Substitutions in a nanobody against a copper-binding protein

The target, a copper-binding protein from Gammaproteobacteria: KPGTVHTVATAQAVGVITAIDTKENILTLDHEAIPAIKWPAMTMGFKVADPALLNGLTVGEKVDFELKIEGESQIIVAVKKSS

The starting nanobody, numbered sequentially along its chain: DVQLVESGGGLVQAGGSLRLSCAASGFTFSSYNMYWGRQAPGKGREWVSGISSDGRLLAYASSVKGRFTISRDNAKNTLYLQMNNLKPEDTALYYCVKYTLLVDEDTGGIIPIEYWGQGTQVTVSS

Predicted starting complex, target first:
Amino acid sequence: KPGTVHTVATAQAVGVITAIDTKENILTLDHEAIPAIKWPAMTMGFKVADPALLNGLTVGEKVDFELKIEGESQIIVAVKKSS
Amino acid sequence: DVQLVESGGGLVQAGGSLRLSCAASGFTFSSYNMYWGRQAPGKGREWVSGISSDGRLLAYASSVKGRFTISRDNAKNTLYLQMNNLKPEDTALYYCVKYTLLVDEDTGGIIPIEYWGQGTQVTVSS
Repeated sequence: KPGTVHTVATAQAVGVITAIDTKENILTLDHEAIPAIKWPAMTMGFKVADPALLNGLTVGEKVDFELKIEGESQIIVAVKKSS
Repeated sequence: DVQLVESGGGLVQAGGSLRLSCAASGFTFSSYNMYWGRQAPGKGREWVSGISSDGRLLAYASSVKGRFTISRDNAKNTLYLQMNNLKPEDTALYYCVKYTLLVDEDTGGIIPIEYWGQGTQVTVSS
């Protein structure tokens, strides 16, 4: 079907930052359940697609974040502080 | 096809330790994230811990963080769970889990695919 946009699989999530690794670009989050992918609440580290996304973030902040699903990878592509 | 065989469960007193193993076959173990799940008596299944295919990214449920350590040996197709400072509430049937997400290329929908082993019983007495 020409013109069909291929949708990138993403999942929205919320969590509290427990660690930031700027050398490996890993954000560790105590995140709430992510129903779209049937993940329970867990503490888990995620690679971040763009190191600039880590700018201004601190341990202890609650954030909304977006995961891009590619094969066996779940990569953070957006981060926003929760208001 | 996919086979996941857990071992290492048993009866242990509170405060004790156990190490669970899972022998995996029927798939390329080193290419997949792997997980431990458990089911306590009278409760639903819950996820306990996860580890990325290369072993670099680890996940833990809050109830076990700091007490349990997940690891893998890709050369031996084996997943491990080191459980320390065990509590009676850790009593459960523990499962090795192969979990992957399929993306439907046409819709972008996410379809979880789960394989669970038969489990190994862990019983923690007070």

All structures and binding outcomes here are computed predictions, not measurements.

Q: In CDR2, the binder's R56 forms a salt bridge with target E24 but lies near target K47. Is R to I at position 56 a good or bad idea for binding?

A: A good idea: predicted affinity rises, and this becomes the working design. I56 makes no steady contact, but binder L57 now packs against target K47, and binder L58 gains a backbone hydrogen bond with target G45. Removing repulsion from K47 probably outweighs losing the salt bridge.

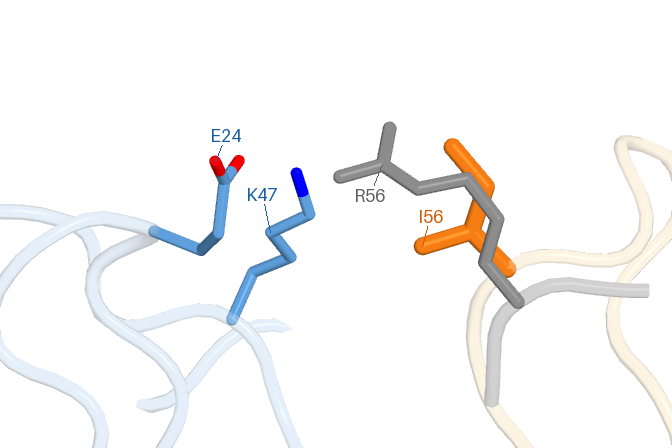
R to I at position 56 with target E24 and K47; close-ups show old side chains gray, new ones orange and target residues blue. Each close-up shows one of several predicted models, with close polar atoms joined by dashes; some don't hold up in repeat predictions, and the text doesn't count them.

Q: In CDR3, Y99 hydrogen-bonds to the target's I37 backbone and rests against its W39, while I113 has no steady contact. Do Y to F at position 99 and I to E at position 113 make a weaker or stronger partner?

A: Stronger, the prediction says, and both are kept. F99 packs against target K38 and W39, and E113 makes no steady contact. Binder T100 loses its hydrogen bond to target E72. This trial cannot apportion the credit.

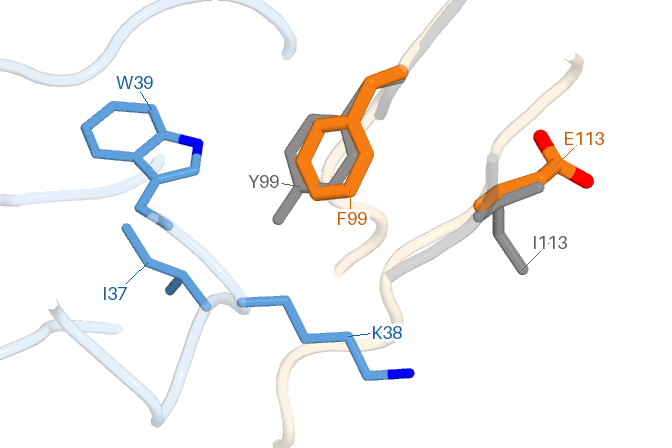
Y to F at position 99 and I to E at position 113, with target I37, K38 and W39.

Q: Binder I56 grazes target I26, and F99 lies against target K38 and W39. Which way does affinity move with I to R at position 56 and F to Y at position 99?

A: Sharply downward in the prediction, so neither stays. The original polar contacts return, as does the like charge near target K47. E113 remains, so it apparently cannot sustain the gains alone.

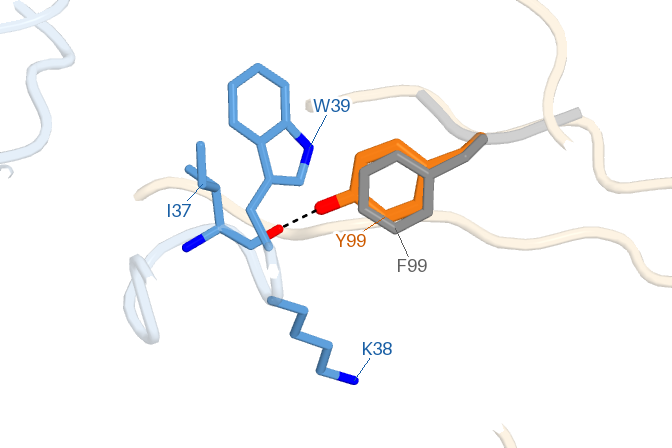
F to Y at position 99, with target I37, K38 and W39.

Q: In CDR1, S31 brushes target E72, while binder F99 contacts target K38 and W39. Are S to Y at position 31 and F to I at position 99 together affinity-enhancing, affinity-reducing or neutral?

A: Strongly affinity-reducing, as modelled, and both are dropped. No reliable bound arrangement emerges. Losing the ring at 99 may matter, but either substitution could be responsible.

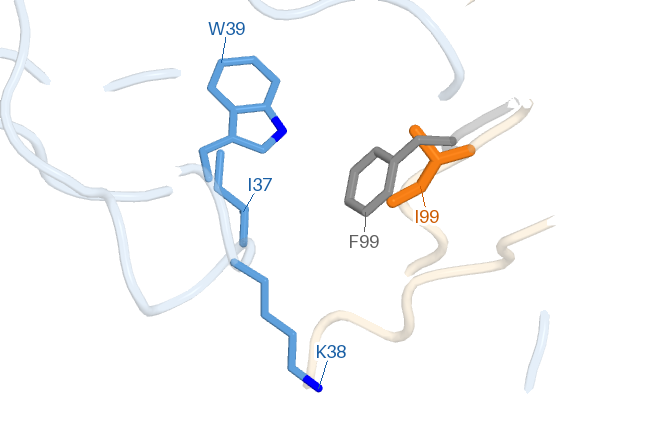
F to I at position 99, with target I37, K38 and W39.

Q: N33 in CDR1 packs against target E72 and shares hydrogen bonds with it involving both backbones. Does N to D at position 33 reduce the binder's hold?

A: Yes, the predicted hold is greatly reduced, and N33 stays. The binder's placement becomes uncertain. Aspartate probably repels the glutamate, and it lacks asparagine's side-chain hydrogen-bond donor.

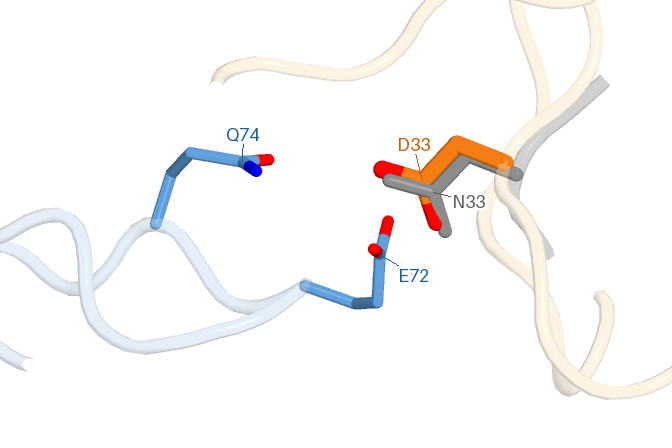
N to D at position 33, with target E72 and Q74.

Q: Binder L57 sits against target I26 and K47, and G108 in CDR3 skims target T7 and A9. Are L to F at position 57 and G to F at position 108 a good idea?

A: A bad idea: predicted binding drops steeply, and both are discarded. Without a trustworthy complex to inspect, crowding by either ring is only a guess.

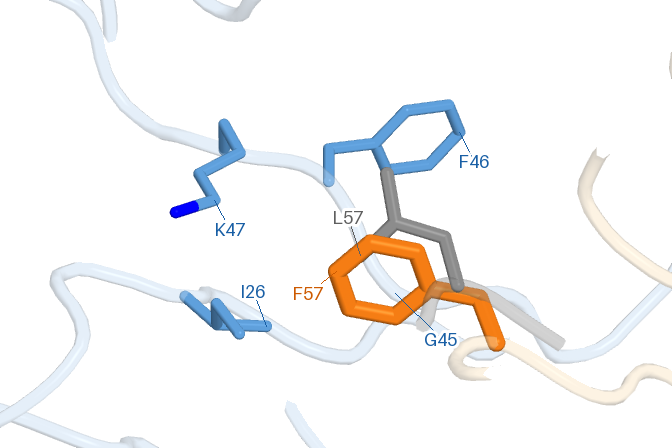
L to F at position 57, with target I26, G45, F46 and K47.

Q: Binder F99 leans on target K38 and W39. Does V in its place, F to V at position 99, make a weaker or stronger partner?

A: Much weaker, by prediction, so F99 remains. V99 loses both contacts and only grazes target E72. A short, branched side chain seemingly cannot span the space the ring fills.

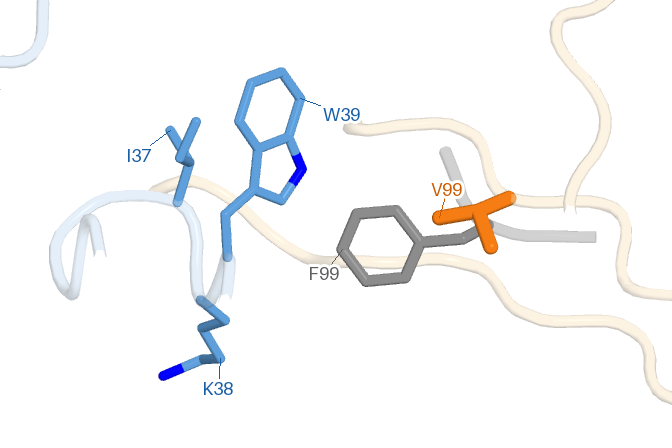
F to V at position 99, with target I37, K38 and W39.

Q: In CDR2, A59 nestles against target M42 and M44. Which way does affinity move with A to F at position 59?

A: Downward, as computed, and A59 is retained. F59 touches only M42. Despite added packing elsewhere, binder L58 loses its backbone bond to target G45, and binder K65 leaves target T43. The ring may wedge the paired strands apart.

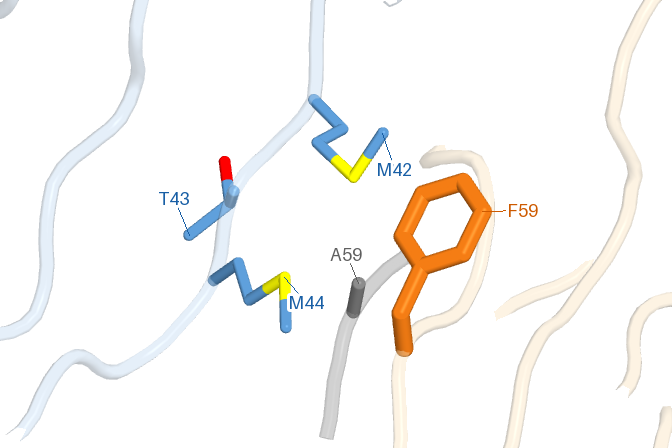
A to F at position 59, with target M42, T43 and M44.

Q: L101 in CDR3 packs against target I37 and I69. Is L to M at position 101 enhancing, reducing or neutral for affinity?

A: Strongly reducing in the prediction, so L101 stays. M101 touches the same residues, though binder V103 loses target A9. The contacts hardly explain so large a fall; branched leucine may simply fit better.

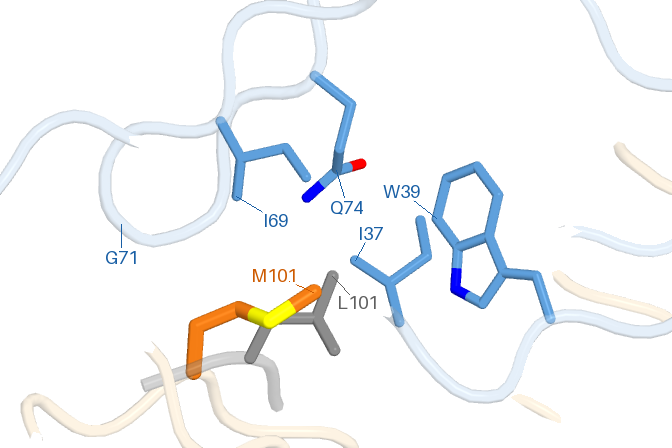
L to M at position 101, with target I37, W39, I69, G71 and Q74.

Q: Y32 in CDR1 rests on target E72, while S53 in CDR2 has no steady contact. Do Y to S at position 32 and S to Y at position 53 loosen the hold?

A: Yes, the modelled hold is far looser, and neither is kept. S32 scarcely reaches E72, while Y53 packs against it. The new ring apparently does not replace the old.

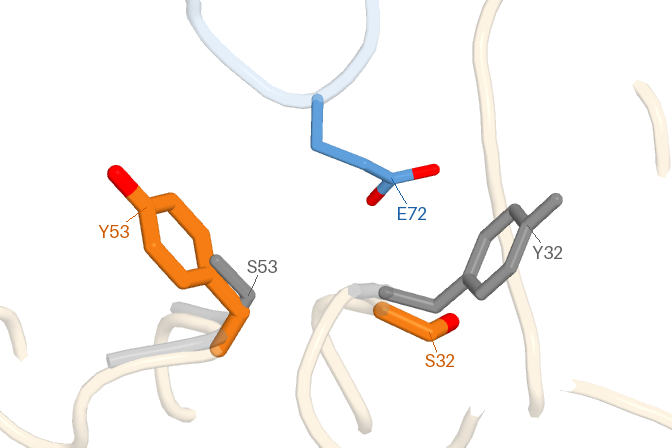
Y to S at position 32 and S to Y at position 53, with target E72.

Q: Binder Y32 contacts target E72, and L57 contacts target I26 and K47. Good idea or bad: Y to S at position 32 with L to V at position 57?

A: Bad; predicted binding plunges, and the working design stands. No dependable complex emerges. Both side chains shrink, so either could cost needed packing.

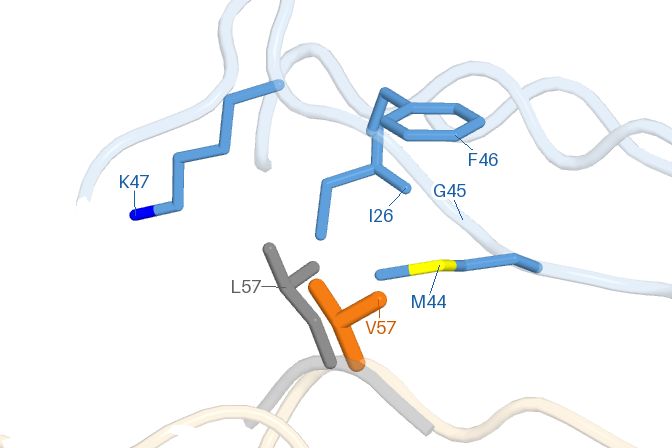
L to V at position 57, with target I26, M44, G45, F46 and K47.

Q: Again binder Y32 lies on target E72, and S53 lacks a steady contact. Do Y to A at position 32 and S to Y at position 53 give a weaker or stronger partner?

A: Far weaker, as predicted, and both are dropped. A32 only brushes E72, Y53 finds no steady partner, and binder L58 loses its bond to target G45. Every variant lacking Y32 fares badly, suggesting its ring matters, though none changes it alone.

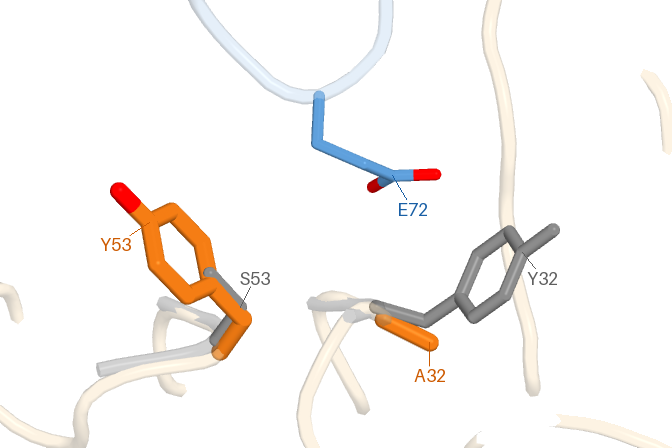
Y to A at position 32 and S to Y at position 53, with target E72.

Q: With binder F99 against target K38 and W39, which way does F to Y at position 99 alone move affinity?

A: Steeply downward in the model, so F99 stays. Y99 regains the hydrogen bond to target I37 but loses packing on K38. The hydroxyl probably holds the ring in a poorer position, which points to F99 as the source of the second trial's gain.

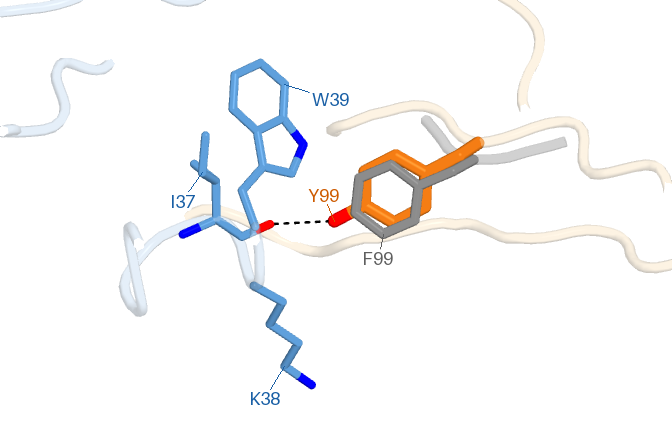
F to Y at position 99, with target I37, K38 and W39.

Q: L58 in CDR2 bonds backbone to backbone with target G45. Is L to F at position 58 enhancing, reducing or neutral?

A: Affinity-enhancing, by prediction, and F58 joins the working design. The backbone bond persists, and binder framework residue W47 gains packing on target W39 and M42. The new ring makes no steady target contact, so it may act indirectly by bracing the binder.

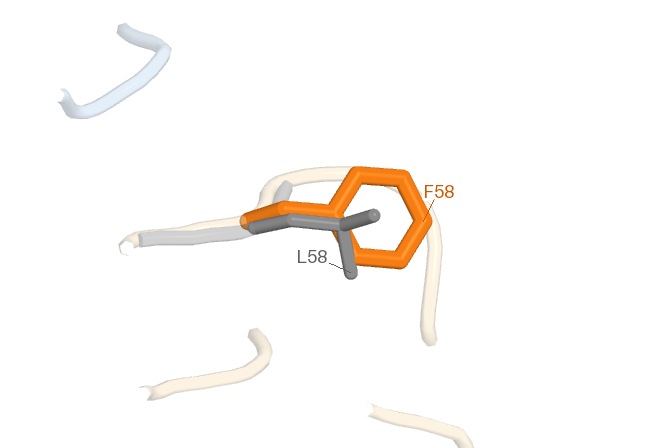
L to F at position 58, with no target residue close enough to draw.

Q: Neither S53 in CDR2 nor G109 in CDR3 steadily touches the target. Do S to Y at position 53 and G to A at position 109 reduce the hold?

A: No, the predicted hold becomes firmer, and both are kept. Y53 packs on target E72, this time with binder Y32 present, while A109 makes no steady contact. Binder L57 gains target F46, and L101 gains target Q74. The extra ring may help, or alanine may stiffen the loop.

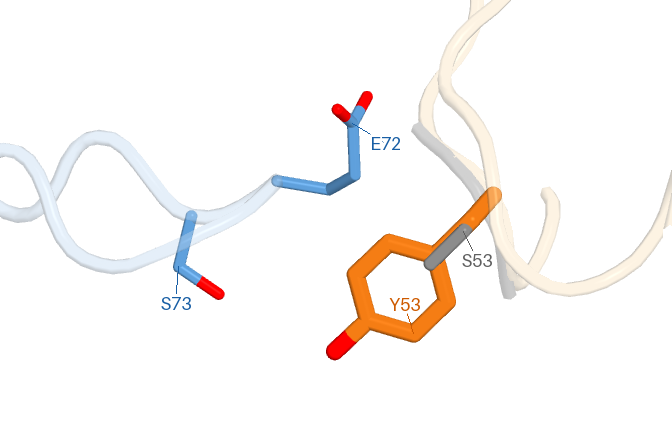
S to Y at position 53, with target E72 and S73.

Q: Binder A59 contacts target M42 and M44, and G108 lightly touches target T7 and A9. Are A to L at position 59 and G to D at position 108 a good idea?

A: A bad one: computed binding falls sharply, and neither is kept. L59 retains both methionines, and D108 hydrogen-bonds to target H6 and the T7 backbone. Yet binder L57 loses target F46, and K65 loses target T43. Bulk at 59 may again disturb the strand, though D108 could also be responsible.

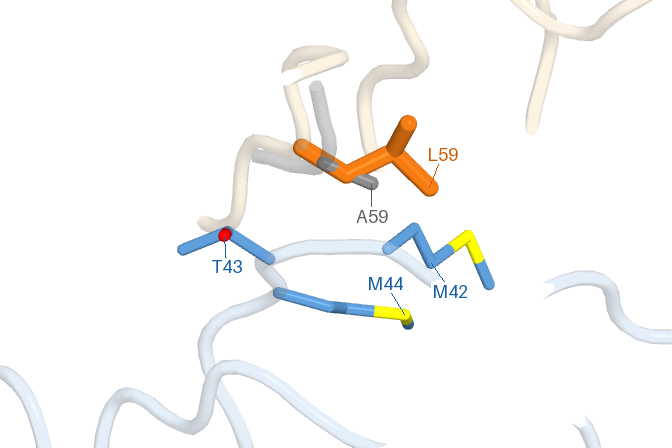
A to L at position 59, with target M42, T43 and M44.

The best design overall, predicted to bind far better than the start, carries Y53, I56, F58, F99, A109 and E113: DVQLVESGGGLVQAGGSLRLSCAASGFTFSSYNMYWGRQAPGKGREWVSGISYDGILFAYASSVKGRFTISRDNAKNTLYLQMNNLKPEDTALYYCVKFTLLVDEDTGAIIPEEYWGQGTQVTVSS

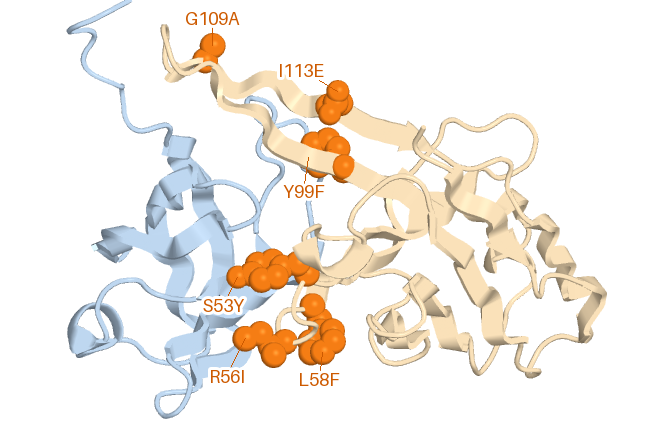
The final complex, with the target pale blue, the binder pale orange and changed side chains as orange spheres.

The predictions favor a binder that pairs its backbone at 58 and 60 with target G45 and T43, with phenylalanine at 58, small alanine at 59, leucine at 57 and uncharged isoleucine at 56. Around target I37, K38, W39 and I69, they favor nonpolar packing from binder F99 and L101, supported by W47, V103, I110 and P112. Target E72 appears best served by neutral N33, flanked by Y32 and perhaps Y53.

The predictions argue against positive charge near target K47, negative charge at binder position 33, bulk at 59, methionine at 101, and a hydroxyl or a smaller side chain at 99. Added hydrogen bonds alone do not ensure better predicted binding.